The target is the HotDog ACOT-type domain of mouse mitochondrial acyl-coenzyme A thioesterase 9.

Target sequence: SYIEVLLPLGTDPELRDKYVTVQNTVRFGRILEDLDSLGVLVCYMHNHNHSTKMSPLSIVTVLVDKIDMCKHSLSPEQDIKFTGHVSWVGNTSMEVKMKMFQLHNDEKYWPVLDATFVMVARDSE

Starting nanobody, numbered sequentially along the chain: QVQLVESGGGLVQPGRSLRLSCAASGYTVRDYFYAWYRQAPGKQRELVASIGKYGAKAYADSVKGRFTISRDNGKNTVYLQMNSLKPEDTAVYYCNVLGRNYWGQGTQVTVSS

A model of the two together, with the target as the first chain:
Amino acid sequence: SYIEVLLPLGTDPELRDKYVTVQNTVRFGRILEDLDSLGVLVCYMHNHNHSTKMSPLSIVTVLVDKIDMCKHSLSPEQDIKFTGHVSWVGNTSMEVKMKMFQLHNDEKYWPVLDATFVMVARDSE
Amino acid sequence: QVQLVESGGGLVQPGRSLRLSCAASGYTVRDYFYAWYRQAPGKQRELVASIGKYGAKAYADSVKGRFTISRDNGKNTVYLQMNSLKPEDTAVYYCNVLGRNYWGQGTQVTVSS
Repeated sequence: SYIEVLLPLGTDPELRDKYVTVQNTVRFGRILEDLDSLGVLVCYMHNHNHSTKMSPLSIVTVLVDKIDMCKHSLSPEQDIKFTGHVSWVGNTSMEVKMKMFQLHNDEKYWPVLDATFVMVARDSE
Repeated sequence: QVQLVESGGGLVQPGRSLRLSCAASGYTVRDYFYAWYRQAPGKQRELVASIGKYGAKAYADSVKGRFTISRDNGKNTVYLQMNSLKPEDTAVYYCNVLGRNYWGQGTQVTVSS
């Protein structure tokens, strides 16, 4: 019901090039795409682990309820970690709480962002 | 129509490696979030690894440090490199686009001495 995703900006230069602009800033829009995908992954794992009547064919983000930036300067050269878990389950919807951390001086991850996404399972296509 | 074809499974001894491939047709692999799953007899299908559109990766705890997911957008293929295989890794392995219900036949991995 909990998942971690690592984004090795500090150790993978090819991946870093996909997340960092020519002005040496982190592409936050791509971070948001990853968070959306993480929300889907978390919901899929929750449904699968709890033997719901189906693995949803389509899980979509309906609402981004809240995004709080806890730290303002994202480093383009330090690893980022995303975490996510289901915090509430409705009839066809789930609330996913996600956090983003960034490695500080190769020592510890510090919180950077909290996000709450509302995800809905619907028939595919 | 989307088709996903898994390959690379086989019978191997504990401690050995296998590389699974997931070839996609009907769209490019770079535009999707892919995941590998596995299902052992009598057990639920479980997530093994996933890779995002821009290369972000996640792993189940049971495979961290041993398995590596990767993608080759030029070949429209997603890979799962499985090192240090254990008998408990025995399962049918499936790949899928996250949030979609397109399941192939899977590829059998059997780890036995």

All structures and binding effects described here are computed predictions, not laboratory measurements.

The first variant carries p.Leu98Trp in the binder's CDR3, where leucine rests against Ser37, Val40 and Leu41 of a target helix. Should this edit be adopted, the target is predicted to be held about as tightly as before. Tryptophan keeps only the Ser37 contact, and two framework hydrogen bonds to the target disappear. The larger ring brings no extra packing, and the starting design remains the parent sequence.

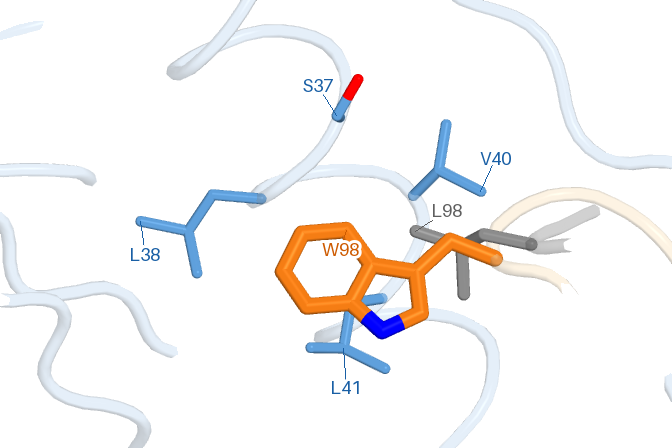
Binder edit p.Leu98Trp beside target Ser37, Val40 and Leu41, with the old side chain gray, the new one orange and target residues blue. Here and below, any dashes link polar atoms that lie close in one sampled model; a bond that most other predictions lack is treated as absent in the text.

In CDR1, p.Phe33Leu replaces a ring that lies against target Ser37. The prediction is an improvement on the parent sequence. Leucine only grazes target Ser37 and Leu41, but binder framework residues Tyr37 and Trp103 now meet target His48, while binder Arg45 loses its backbone hydrogen bond to that histidine. The smaller side chain may let the binder settle differently. This variant becomes the parent sequence.

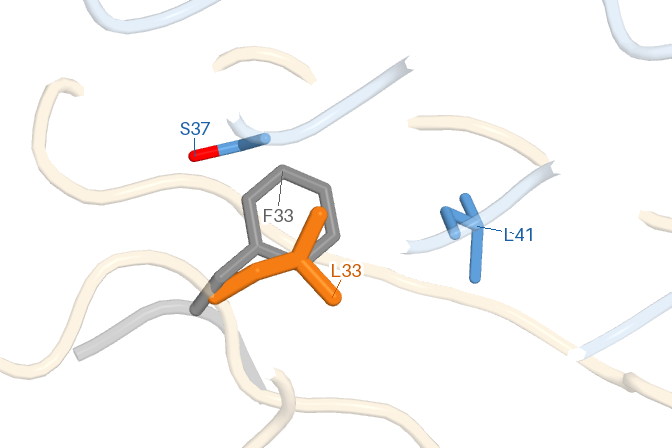
Binder edit p.Phe33Leu with target Ser37 and Leu41.

The next variant combines p.Tyr32Phe and p.Leu33Phe in CDR1 with p.Tyr59Phe in CDR2. Binder Tyr32 has no lasting contact, Leu33 grazes the target helix, and Tyr59 brushes target Glu4. In the model, the variant behaves much like the parent sequence. Phe33 regains target Ser37, the other two phenylalanines make no stable contact, and the framework packing on target His48 is lost. Gains and losses may cancel, and the edits are not kept.

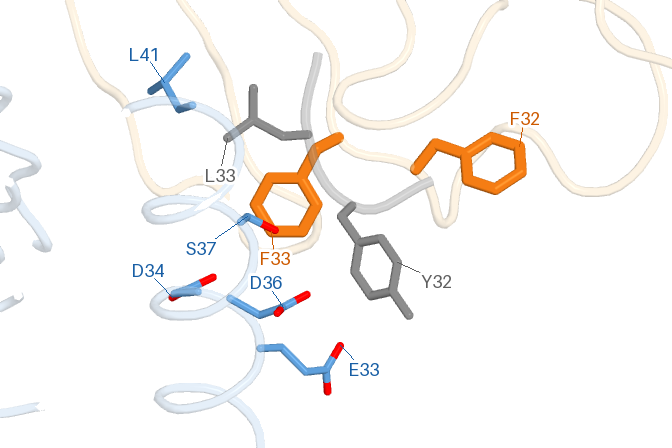
Binder edits p.Leu33Phe and p.Tyr32Phe near target Glu33, Asp34, Asp36, Ser37 and Leu41.

The edits p.Lys53His and p.Gly55Trp in CDR2 come together with p.Leu98Trp. Binder Lys53 forms a salt bridge with target Glu33, Gly55 lightly touches target Leu15, and Leu98 now lies against target Val40, Leu41 and Tyr44. The predicted effect on binding is strongly unfavorable. The model cannot place the binder with confidence. Losing a positive charge and adding two bulky rings could each contribute, but their effects cannot be separated.

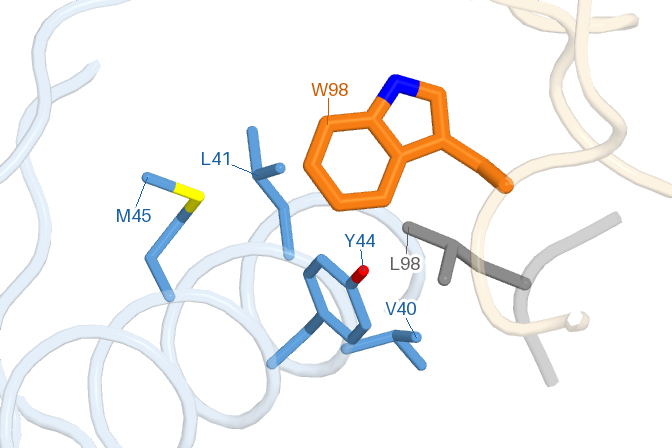
Binder edit p.Leu98Trp with target Val40, Leu41, Tyr44 and Met45.

The edit p.Tyr54Thr alters a CDR2 residue that packs against helical target residues Tyr19, Arg30 and Glu33 and hydrogen-bonds to Glu33. In the prediction, this variant looks like a far worse binder than the parent sequence. No reliable binding arrangement emerges. Threonine has a hydroxyl, but is probably too short to cover the surface that the ring spans.

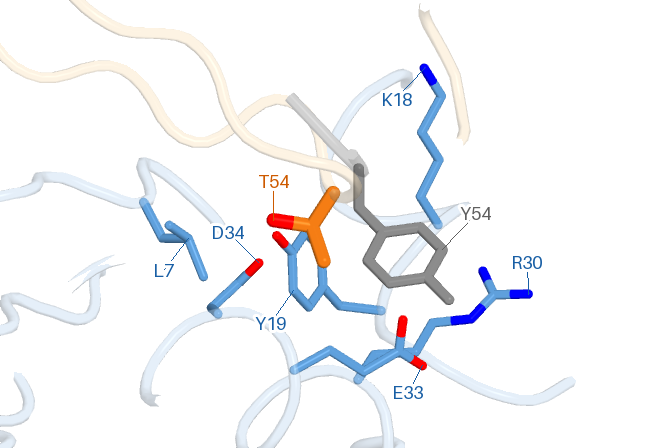
Binder edit p.Tyr54Thr, laid onto the earlier design's pose, near target Tyr19, Arg30 and Glu33.

With p.Tyr54Gln, the same ring and its hydrogen bond to target Glu33 give way to a flexible amide. Should this edit be adopted, the target is expected to be held much more weakly. The binder's placement is again uncertain. Glutamine is longer than threonine and can donate hydrogen bonds, which suggests that reach and polarity cannot replace a rigid ring here.

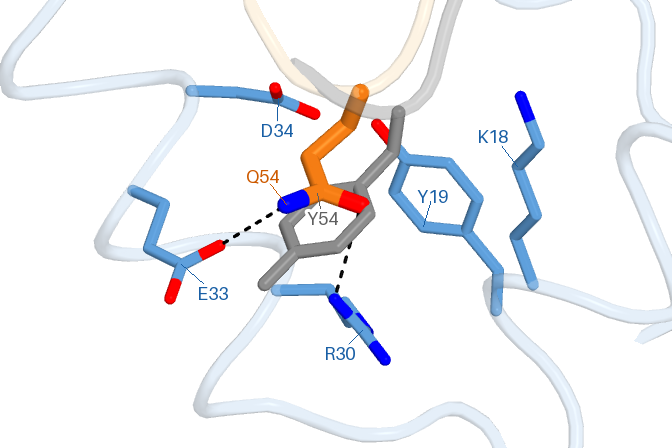
Binder edit p.Tyr54Gln with target Tyr19, Arg30 and Glu33.

Three CDR1 edits follow: p.Arg30Glu, p.Asp31Asn and p.Leu33Phe. Binder Arg30 and Asp31 make no persistent contact, while Leu33 skims target Ser37 and Leu41. The computed result is essentially no change from the parent sequence, which is retained. Phe33 again meets target Ser37, and the other two positions remain unengaged, probably explaining why even a charge reversal is tolerated.

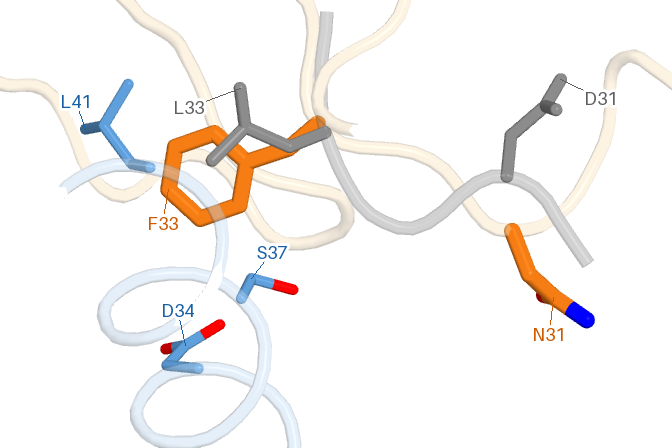
Binder edits p.Leu33Phe and p.Asp31Asn near target Asp34, Ser37 and Leu41.

The edit p.Leu98Phe puts a ring in place of the leucine lying against target Val40, Leu41 and Tyr44. The modelled variant behaves as a severely compromised binder, with no dependable position on the target. Crowding is possible, but the larger tryptophan was tolerated in the starting design, so size alone does not explain the result.

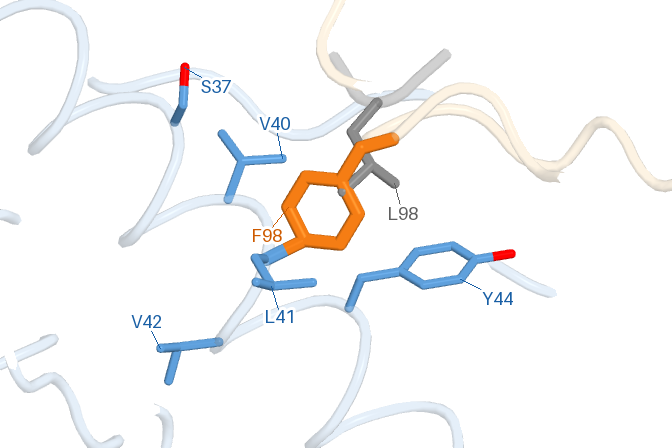
Binder edit p.Leu98Phe with target Ser37, Val40, Leu41 and Tyr44.

Back in CDR2, p.Tyr54Ile exchanges the ring that contacts target Tyr19, Arg30 and Glu33 for a branched hydrocarbon. The computed effect is highly unfavorable for binding. The model finds no convincing complex. Isoleucine offers neither a flat face nor a hydrogen-bond donor, so hydrophobicity alone appears insufficient.

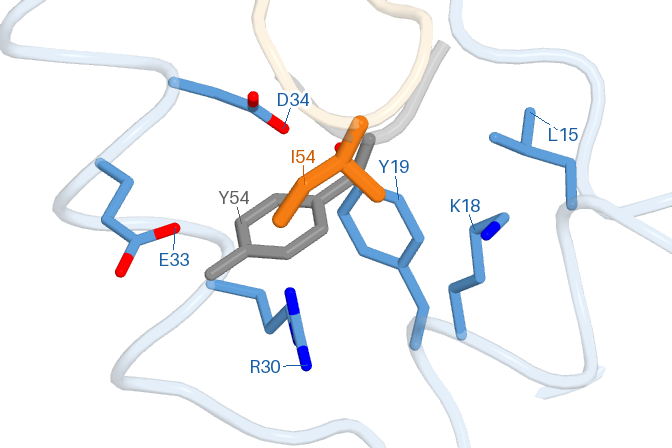
Binder edit p.Tyr54Ile with target Tyr19, Arg30 and Glu33.

In CDR3, p.Asn101Ile replaces an asparagine that sits against target loop residues Ser55 and Pro56 and hydrogen-bonds to the Ser55 backbone. As modelled, this variant looks like a worse binder than the parent sequence. Its placement is unreliable. The isoleucine side chain cannot make that hydrogen bond, and may leave a polar backbone group without a partner.

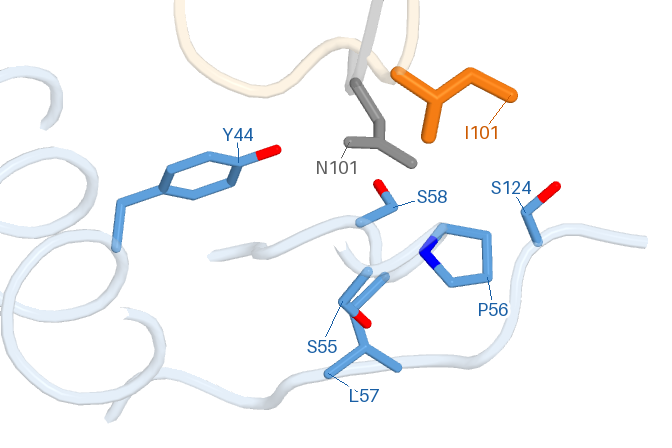
Binder edit p.Asn101Ile with target Tyr44, Ser55, Pro56 and Leu57.

One variant joins p.Tyr32Glu, p.Tyr54His and p.Leu98Ser. Binder Tyr32 is unengaged, Tyr54 contacts target Tyr19, Arg30 and Glu33, and Leu98 covers target Val40, Leu41 and Tyr44. Should these edits be adopted, the target is predicted to be held about equally tightly. His54 preserves all three contacts and the hydrogen bond, plausibly because it too is a flat ring with a donor. Glu32 stays unengaged, and Ser98 only brushes the helix. Binder Lys53 loses its salt bridge, while binder Leu33 and Leu47 gain packing on target Val40 and Ile3, respectively. The parent sequence stands.

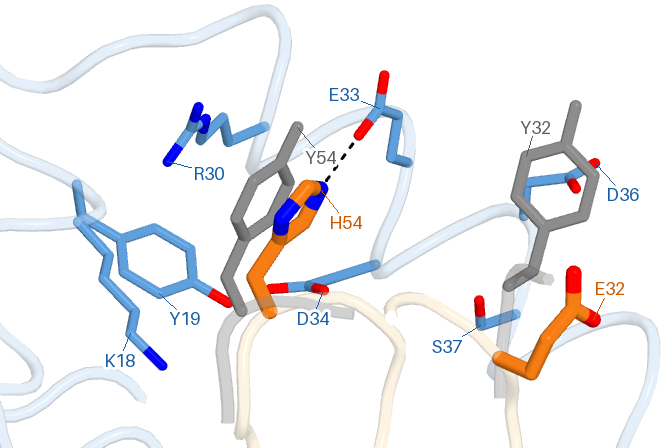
Binder edits p.Tyr54His and p.Tyr32Glu near target Tyr19, Arg30, Glu33 and Asp36.

The edit p.Gly99Arg adds a side chain in CDR3, where glycine only just reaches target Tyr44. The model predicts an improvement on the parent sequence. Arginine forms a salt bridge with target Asp36 and packs against Val40. Its long hydrocarbon stem and charged tip seem to suit these neighboring nonpolar and acidic sites on the helix. The edit is carried forward.

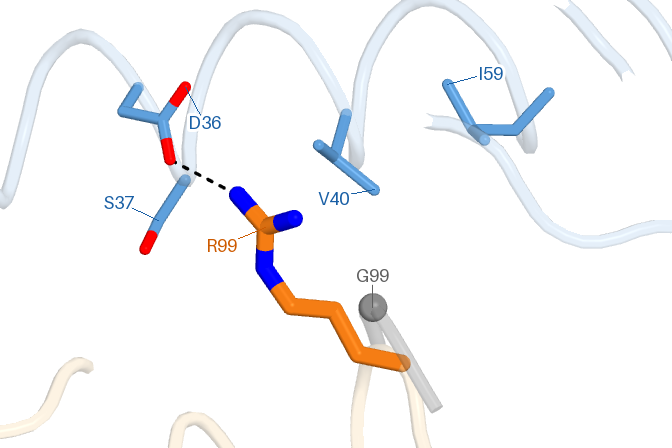
Binder edit p.Gly99Arg with target Asp36, Ser37 and Val40.

Another glycine changes in p.Gly55Asn, at the CDR2 position that grazes target Leu15. In the prediction, this variant behaves as a badly compromised binder. As with the earlier variant containing Trp55, no trustworthy complex results. The slight original contact explains little; the loop may need glycine's backbone freedom or lack room for a side chain.

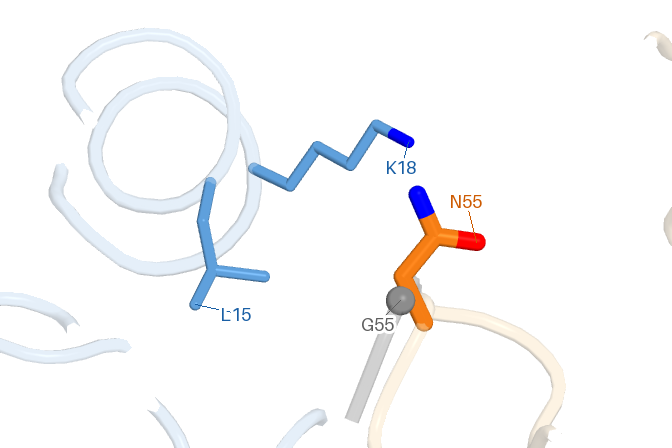
Binder edit p.Gly55Asn with target Leu15 and Lys18.

The edits p.Leu33Phe, p.Tyr54Phe and p.Tyr59Trp are made together. Binder Leu33 lightly touches target Ser37, Tyr54 holds its three contacts and hydrogen bond, and Tyr59 brushes target Glu4. The expected effect is unfavorable for binding. Phe33 packs against target Ser37 and Leu41, and Trp59 remains peripheral. Phe54 keeps the ring contacts but cannot hydrogen-bond to target Glu33. That loss is a plausible cause, though this variant does not isolate it.

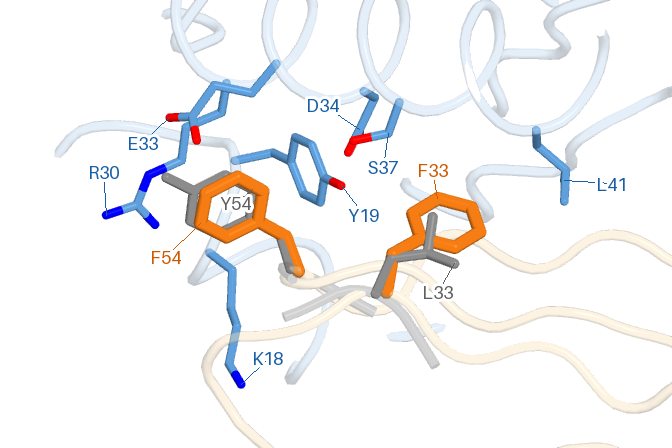
Binder edits p.Tyr54Phe and p.Leu33Phe near target Tyr19, Arg30, Glu33, Ser37 and Leu41.

The next variant pairs p.Gly52Thr in CDR2 with p.Leu98Val and p.Arg100Leu in CDR3. Binder Gly52 and Arg100 have no lasting contacts, while Leu98 touches target Ser37, Val40, Leu41 and Tyr44. In the model, it looks like a better binder than the parent sequence. Thr52 hydrogen-bonds to target Asp34 and packs against Asp34 and Leu38, a sensible setting for a side chain with both hydroxyl and methyl groups. Val98 retains target Val40 and Leu41, and Leu100 stays unengaged.

Elsewhere, binder Leu33 settles against target Ser37 and Leu38, and binder Ala56 gains a backbone hydrogen bond to target Tyr19. The framework loses a contact with target Asn49 and a salt bridge with target Glu4. The new interactions may outweigh these losses, but no single edit can be credited. All three enter the parent sequence.

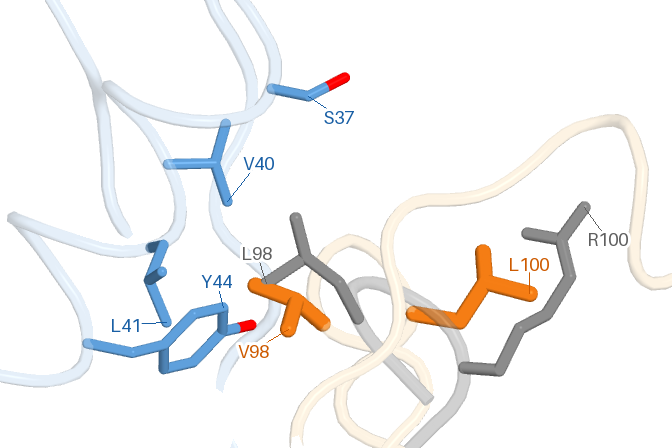
Binder edits p.Leu98Val and p.Arg100Leu near target Ser37, Val40, Leu41 and Tyr44.

The edit p.Tyr54Leu replaces the ring still engaged with target Tyr19, Arg30 and Glu33. Should it be adopted, the target is predicted to be held far more weakly. Leucine keeps target Tyr19 and Arg30 but loses both packing and hydrogen bonding to Glu33. Binder Ala56 also loses its hydrogen bond, although binder Ala58 gains contact with target Val5. A nonpolar, branched side chain apparently does only part of tyrosine's job, and the edit is dropped.

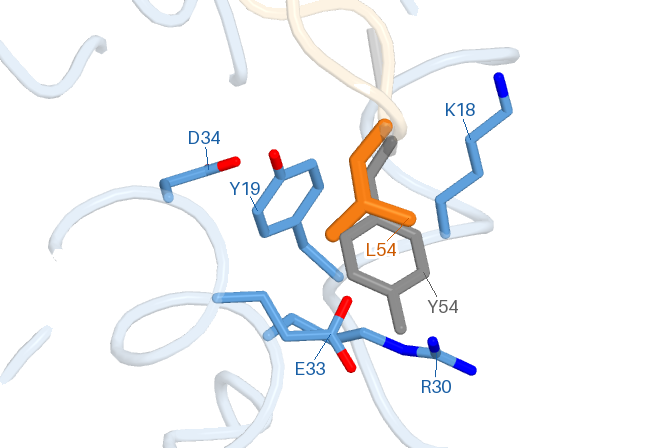
Binder edit p.Tyr54Leu with target Tyr19, Arg30 and Glu33.

The best design overall carries p.Phe33Leu, p.Gly52Thr, p.Leu98Val, p.Gly99Arg and p.Arg100Leu. It has a confidently modelled interface and is predicted to bind far better than the starting design.

Final sequence: QVQLVESGGGLVQPGRSLRLSCAASGYTVRDYLYAWYRQAPGKQRELVASITKYGAKAYADSVKGRFTISRDNGKNTVYLQMNSLKPEDTAVYYCNVVRLNYWGQGTQVTVSS

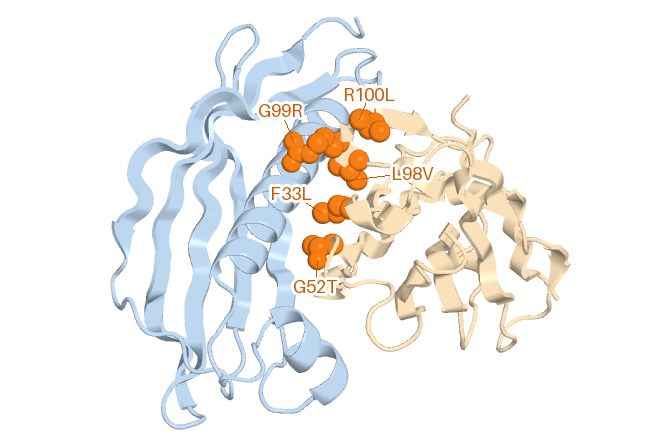
The final complex, with the target pale blue, the binder pale orange and side chains that differ from the start as orange spheres.

For this target, the predictions favor a ring with a hydrogen-bond donor at binder position 54, against target Tyr19, Arg30 and Glu33. Tyrosine serves, and histidine is tolerated in combination with other edits. They also favor partners for the helix's acidic residues: binder Lys53 for target Glu33, Thr52 for Asp34 and Arg99 for Asp36, with only the arginine's benefit shown in isolation. Modest aliphatic side chains at binder positions 33, 47 and 98 cover target Leu38, Val40, Leu41 and Met45, while a polar Asn101 bonds to the target Ser55 backbone. Binder positions 30 to 32 appear permissive. The predictions argue against a nonaromatic residue at binder position 54, replacement of Gly55, phenylalanine at 98 and isoleucine at 101.